Side-chain choices in a minibinder for a KTSC domain-containing protein

The target was a KTSC domain-containing protein, represented by this sequence: MTTQFQIPEVHDLVSVTVDHVEYYGYVSSLDLDVRFLTARVEFYPGYERTFDLKDIKLVHFPEPRK

The starting minibinder had this sequence: MSEKVRNFLARVRFHAENAEGGEKLAEAVRRAENGEASLEDVLAALNAQVAFLEERVEEMPDSRMYRYALVIFKLQRQEAIELIEEQRAQ

Predicted structure:
């Protein structure tokens, strides 16, 4: 009930808000085993950044991986 | 131009400027940001970018790089369609 975010998997398509603009990217890694609930999101080859899971939204797409 | 449209154009330009074959789409977006082109012009450029990437995916089906880019631009194409419909409904 208290959680409004979904936990993505590696390679999931997500959107991330940066300065009030949502950008698409793919999850490259997760960190769920420590005090931080974060994911790294790759926006294009070689460019990725770390975000809190509460700032990440799953994007549904008919064929996100295959 | 609405904030929604401005944010959409920024999202498209970010990806187009960093994608193989995205130069024409990036230019269409920059023109649209300056009031020199329409969302329909951006949609046409998105269709071309998707078609280009579809060919790359067919040639290299194991490339995560091309598949990821293709999915992102298809989503942006759909967003453009929806924004155009909103404009026409006003």
């Amino acid at each position: 009930m208290t959680t409004q975010f979904q936990i993505p998997e590696v390679h999931d398509l997500v959107s991330v808000t940066v300065d009030h603009v949502e950008y698409y990217g793919y999850v490259s890694s997760l960190d769920l085993d420590v005090r931080f609930l974060t994911a790294r999101v790759e926006f294009y080859p070689g460019y990725e950044r770390t975000f809190d899971l509460k700032d990440i939204k799953l994007v549904h797409f008919p064929e996100p991986r295959k | 131009m609405s904030e929604k449209v401005r944010n959409f154009l920024a999202r498209v330009r970010f990806h187009a400027e960093n994608a193989e074959g995205g130069e024409k789409l990036a230019e269409a977006v920059r023109r649209a940001e300056n009031g020199e082109a329409s969302l329909e012009d951006v949609l046409a450029a998105l269709n071309a970018q998707v078609a280009f990437l579809e060919e790359r995916v067919e040639e290299m089906p194991d490339s995560r790089m091309y598949r990821y880019a293709l999915v992102i631009f298809k989503l942006q194409r759909q967003e453009a369609i929806e924004l155009i419909e909103e404009q026409r409904a006003q």

All structures and binding outcomes described here were predicted by computation, not measured.

The first variant, H15N, changed His15 in helix 1 of the binder, which lay against target Phe43 and hydrogen-bonded to the backbone of target Tyr24. Compared with the starting design, the initial baseline, predicted binding was weaker. The variant could not be placed reliably on the target. Asparagine can also form hydrogen bonds, so the missing ring was the likelier cause.

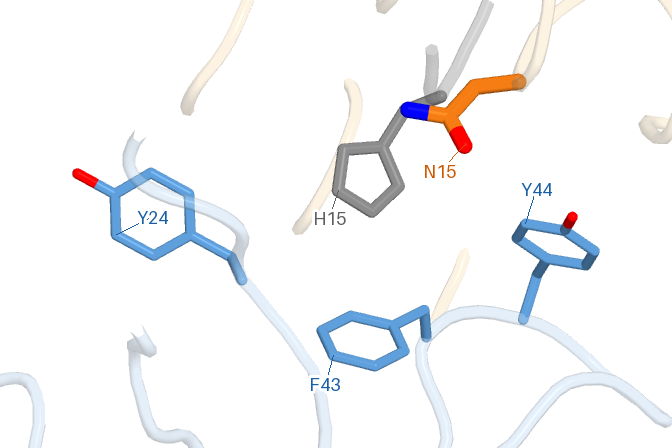
H15N with target Tyr24, Phe43 and Tyr44, showing the old side chain in gray, the new one in orange and target residues in blue. The close-ups each come from a single predicted structure, whose polar contacts are dashed; the text goes by what most predictions agree on, which may be fewer bonds.

F14Y added a hydroxyl to binder Phe14, which sat among target Tyr23, Phe43, Tyr44 and Tyr47. The mutation was expected to weaken binding. No dependable model of the complex emerged, but this aromatic cluster may have offered the hydroxyl neither room nor a partner.

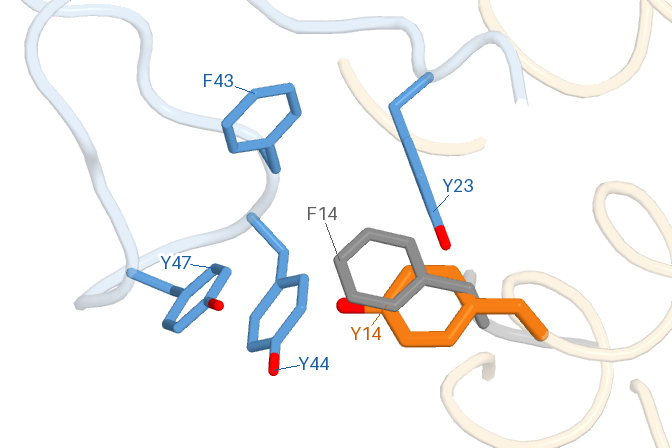
F14Y with target Tyr23, Phe43, Tyr44 and Tyr47.

In helix 4, Y68G removed the side chain of binder Tyr68, which hydrogen-bonded to target His11 and rested on target Tyr26. The prediction was a loss of binding. The binder's position became uncertain, plausibly because glycine left Tyr26 uncovered and tends to destabilize helices.

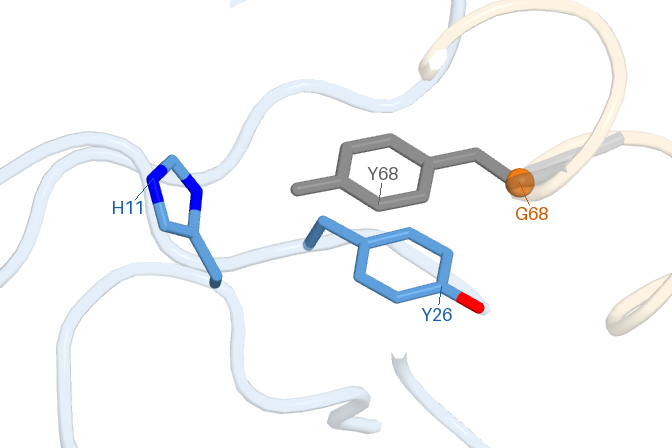
Y68G laid onto the baseline pose, with target His11 and Tyr26.

N18Y replaced binder Asn18 in helix 1, which both touched and hydrogen-bonded to target Tyr44. The computed outcome was a loss of binding. With no trustworthy structure to inspect, one could only infer that the large ring failed to reproduce the short amide's interaction.

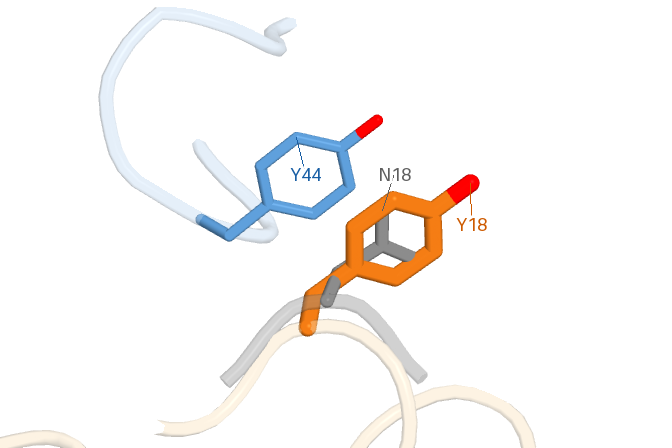
N18Y with target Tyr44.

Y68M exchanged binder Tyr68, the partner of target His11 and Tyr26, for flexible methionine. In the model, this made the binder no more or less sticky, and the baseline was retained. Met68 contacted target Tyr26 and Glu42, while binder His15 gained contact with target Tyr24. The hydrogen bond from position 68 to His11 therefore seemed replaceable.

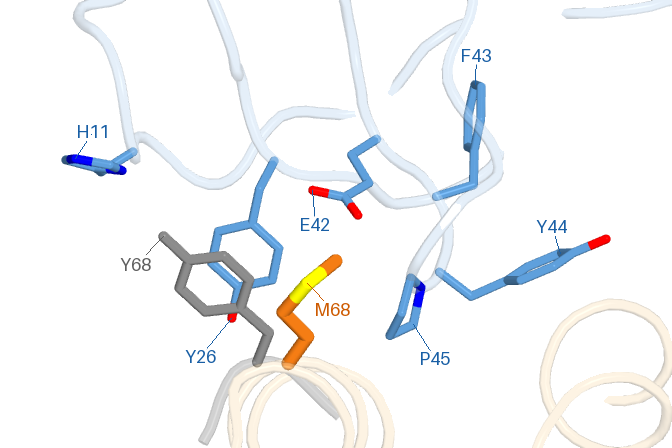
Y68M with target residues including His11, Tyr26 and Glu42.

N7F altered binder Asn7 in helix 1, which lay against target Val21. When binding was modelled, the result was near parity with the baseline, and the mutation was not kept. Phe7 reached target His20 as well as Val21, but the added contact apparently contributed little.

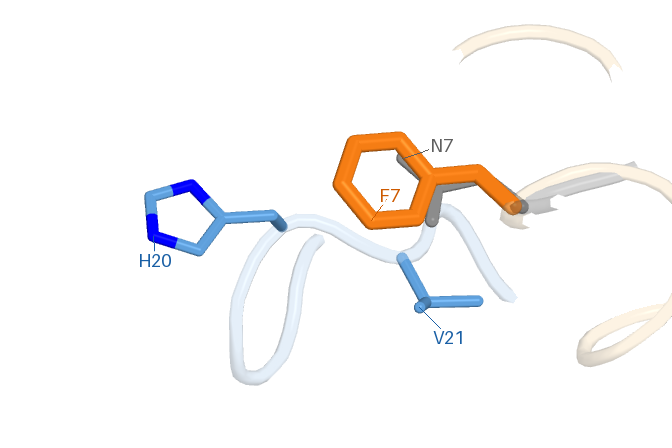
N7F with target His20 and Val21.

F14W enlarged the ring of binder Phe14 amid target Tyr23, Phe43, Tyr44 and Tyr47. Against the baseline, predicted binding was weaker. The bound arrangement was unresolved; tryptophan, although aromatic, was probably the wrong size or shape for the cluster.

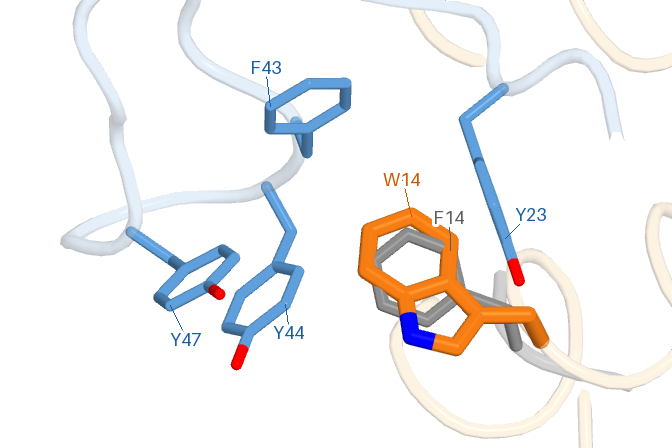
F14W with target Tyr23, Phe43, Tyr44 and Tyr47.

N18M put a nonpolar chain in place of binder Asn18, the hydrogen-bond partner of target Tyr44. It was expected to weaken binding. No reliable complex was obtained, consistent with a need for the amide that hydrophobic contact alone could not meet.

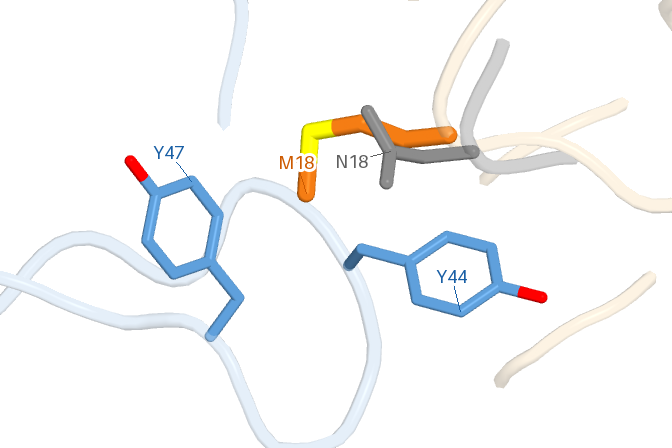
N18M with target Tyr44 and Tyr47.

K74N shortened and neutralized binder Lys74 in helix 4, which leaned on target Phe61. The prediction was essentially no change in binding, so lysine stayed. Asn74 made no persistent contact, while binder Asn7 gained a hydrogen bond to the backbone of target His20. The lysine's contact thus appeared dispensable in this design.

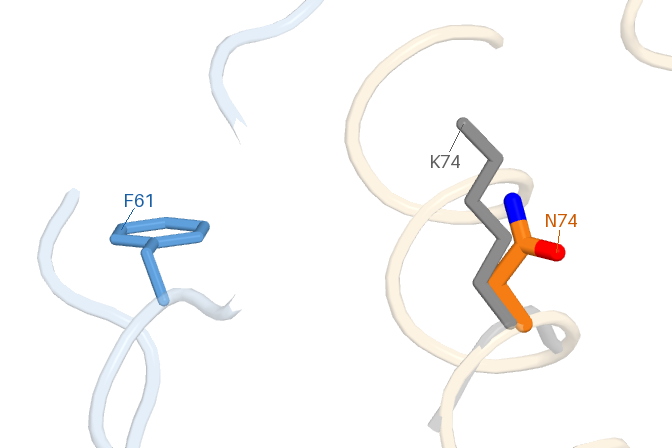
K74N with target Phe61.

Y68D introduced a carboxylate where binder Tyr68 met target His11 and Tyr26. The computed outcome was a loss of binding. The variant found no well-defined position on the target. Aspartate is short and costly to withdraw from water, which probably made it a poor neighbor for the Tyr26 ring.

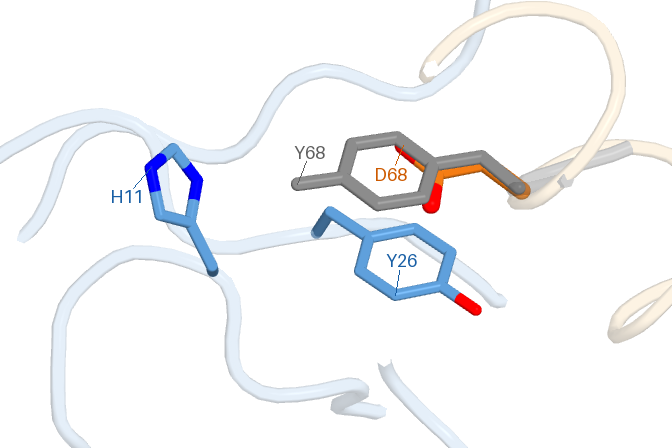
Y68D laid onto the baseline pose, with target His11 and Tyr26.

F14V substituted a small, branched side chain for binder Phe14 within the target's aromatic cluster. As modelled, it rendered the binder less sticky, and the docking was uncertain. Valine presumably underfilled the site. Together with the tyrosine and tryptophan variants, this suggested a close fit to phenylalanine.

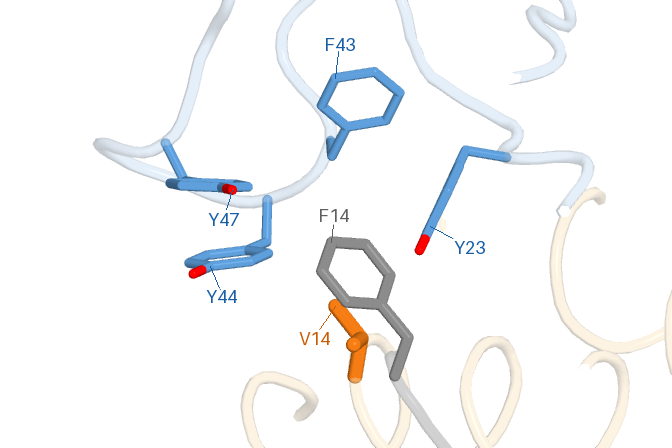
F14V with target Tyr23, Phe43, Tyr44 and Tyr47.

I72W changed binder Ile72 in helix 4, which nestled against target Tyr24 and Tyr26. The modelled result for binding was a loss relative to the baseline. No convincing bound structure was found, perhaps because the indole was too bulky to sit beside those tyrosines.

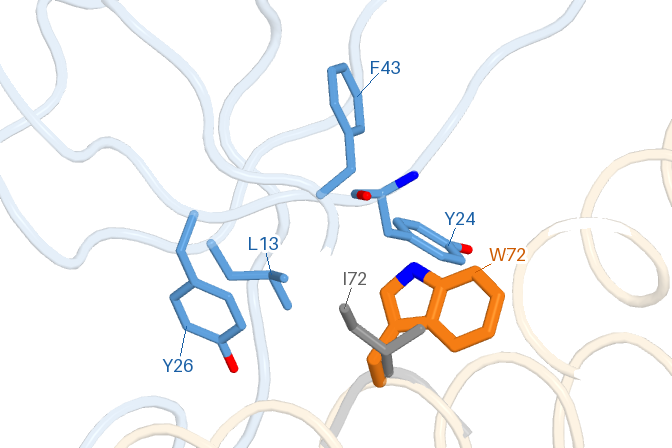
I72W laid onto the baseline pose, with target Leu13, Tyr24, Tyr26 and Phe43.

N7Y placed tyrosine where binder Asn7 touched target Val21. Relative to the baseline, predicted binding was weaker, and the complex was poorly defined. Since phenylalanine had been tolerated here, suspicion fell on the hydroxyl, although no contacts were available to explain its effect.

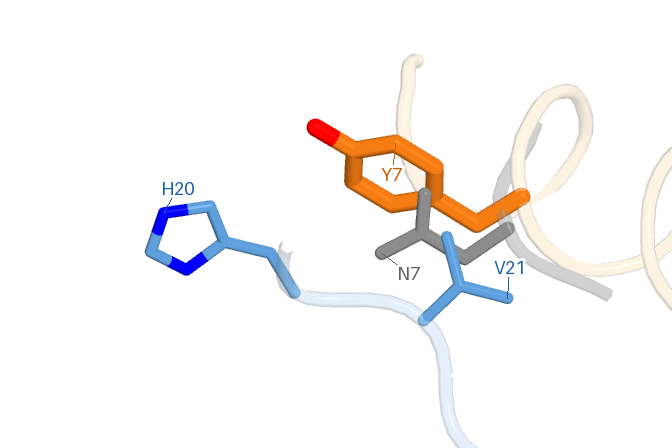
N7Y with target His20 and Val21.

Y68H put a smaller ring in place of binder Tyr68, next to target His11 and Tyr26. It was expected to improve binding greatly, and the variant became the baseline. His68 kept the Tyr26 contact without the hydrogen bond to His11. In helix 1, binder Asn7 gained a hydrogen bond to the backbone of target His20, while binder Ala10 and His15 met target Val21 and Tyr24, respectively. A compact ring may have covered Tyr26 while letting the whole binder settle more favorably.

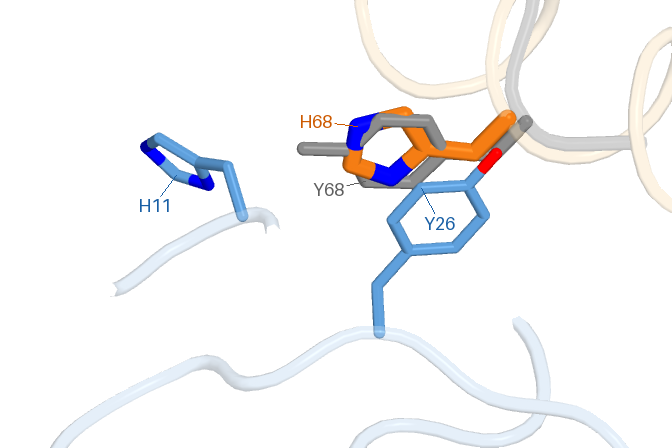
Y68H with target His11 and Tyr26.

R11K was made on the Y68H baseline, where binder Arg11 in helix 1 touched target Tyr24 and hydrogen-bonded to the backbone of target Glu22. The prediction was a gain in binding, and the mutation was carried forward. Lys11 remained against Tyr24 but lacked the hydrogen bond in this model, and binder Glu79 gained contact with the same tyrosine. These small shifts did not clearly explain the gain.

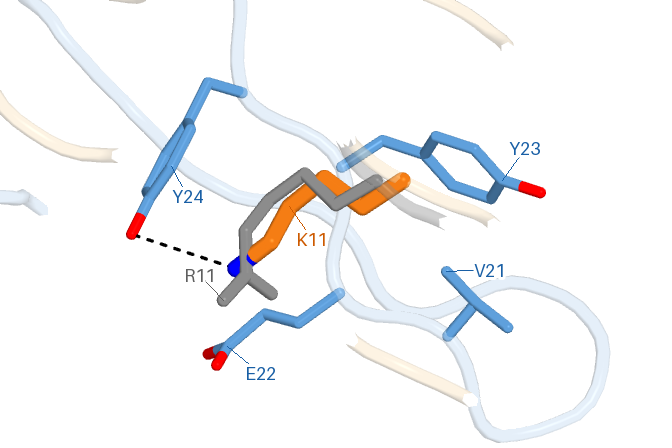
R11K with target Val21, Glu22, Tyr23 and Tyr24.

H15Y was made on the R11K/Y68H baseline, where binder His15 lay against target Tyr24 and hydrogen-bonded to its backbone. The computed outcome was a gain in binding, making this variant the baseline. Tyr15 preserved the hydrogen bond and pressed against target Tyr23 and Phe43. Binder Lys11 shifted from target Tyr24 to Val21 and Tyr23, while binder Asn7 lost its bond to target His20 and binder Ala10 left target Val21. The larger ring probably joined the aromatic cluster more fully, which would also fit the poorer result with asparagine.

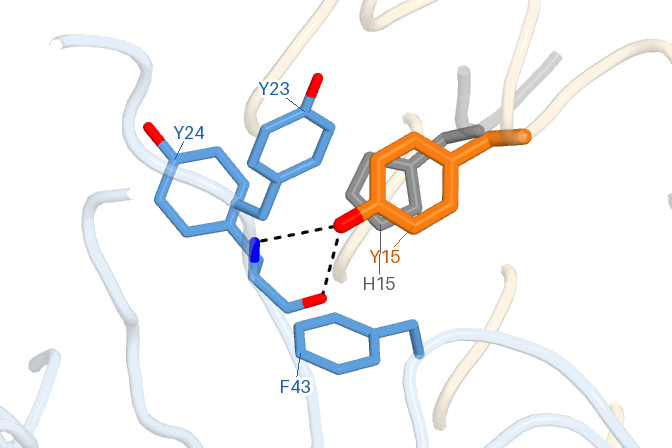
H15Y with target Tyr23, Tyr24 and Phe43.

A10V enlarged binder Ala10 in helix 1, which had no lasting target contact in the R11K/H15Y/Y68H baseline. The modelled binder was about as sticky as before, and alanine was retained. Val10 only grazed target Tyr23, apparently too lightly to matter.

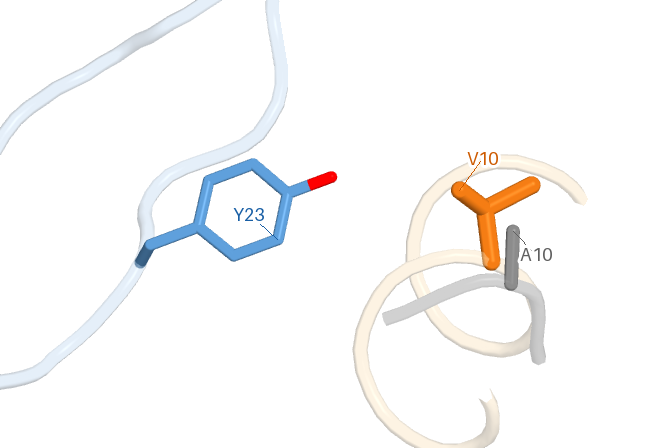
A10V with target Tyr23.

N18W replaced binder Asn18, still touching and hydrogen-bonded to target Tyr44. When binding was computed, the result was a large loss relative to the baseline. Trp18 contacted target Tyr44 and Pro45 but formed no hydrogen bond. Binder His68 picked up contacts with target Glu42, Tyr44 and the Phe43 backbone, whereas binder Arg64 and Ile72 lost target His11 and Tyr26, respectively. The indole seemed both to sacrifice a polar interaction and to displace helix 4 on the target.

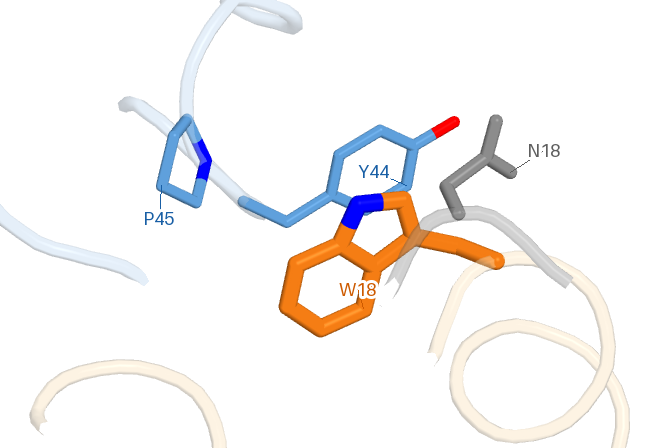
N18W with target Tyr44 and Pro45.

The best design overall was R11K/H15Y/Y68H, predicted to bind far better than the start, with a confidently modelled interface. Its sequence was: MSEKVRNFLAKVRFYAENAEGGEKLAEAVRRAENGEASLEDVLAALNAQVAFLEERVEEMPDSRMYRHALVIFKLQRQEAIELIEEQRAQ

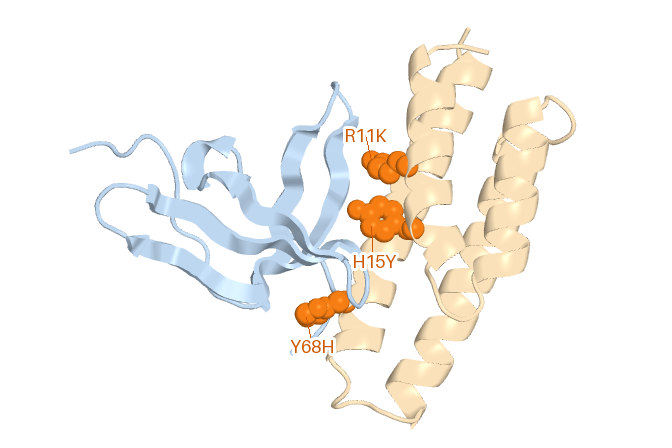
The final complex, with the target in pale blue, the binder in pale orange and the R11K/H15Y/Y68H side chains as orange spheres.

The predictions favored a binder that fitted helices 1 and 4 closely to the target's aromatic-rich strands. On helix 1, they preferred phenylalanine at 14 within the cluster of target Tyr23, Phe43, Tyr44 and Tyr47, tyrosine at 15 to combine ring contact with a backbone hydrogen bond, and asparagine at 18 to bond with target Tyr44. Lysine was preferred to arginine at 11, and in the final model it lay along target Val21 and Tyr23 and did reach the Glu22 backbone.

On helix 4, the predictions favored compact histidine at 68 against target Tyr26, and isoleucine over tryptophan at 72. Binder Val71 and Leu75 covered target Leu13 and Phe61, and binder Glu79 hydrogen-bonded to target Tyr24, although these positions were never varied. The binder substitutions to avoid were tyrosine, tryptophan or valine at 14, asparagine at 15, large hydrophobic side chains at 18, glycine or aspartate at 68, tryptophan at 72 and tyrosine at 7. Phenylalanine at 7, valine at 10 and asparagine at 74 were tolerated but brought no clear predicted benefit.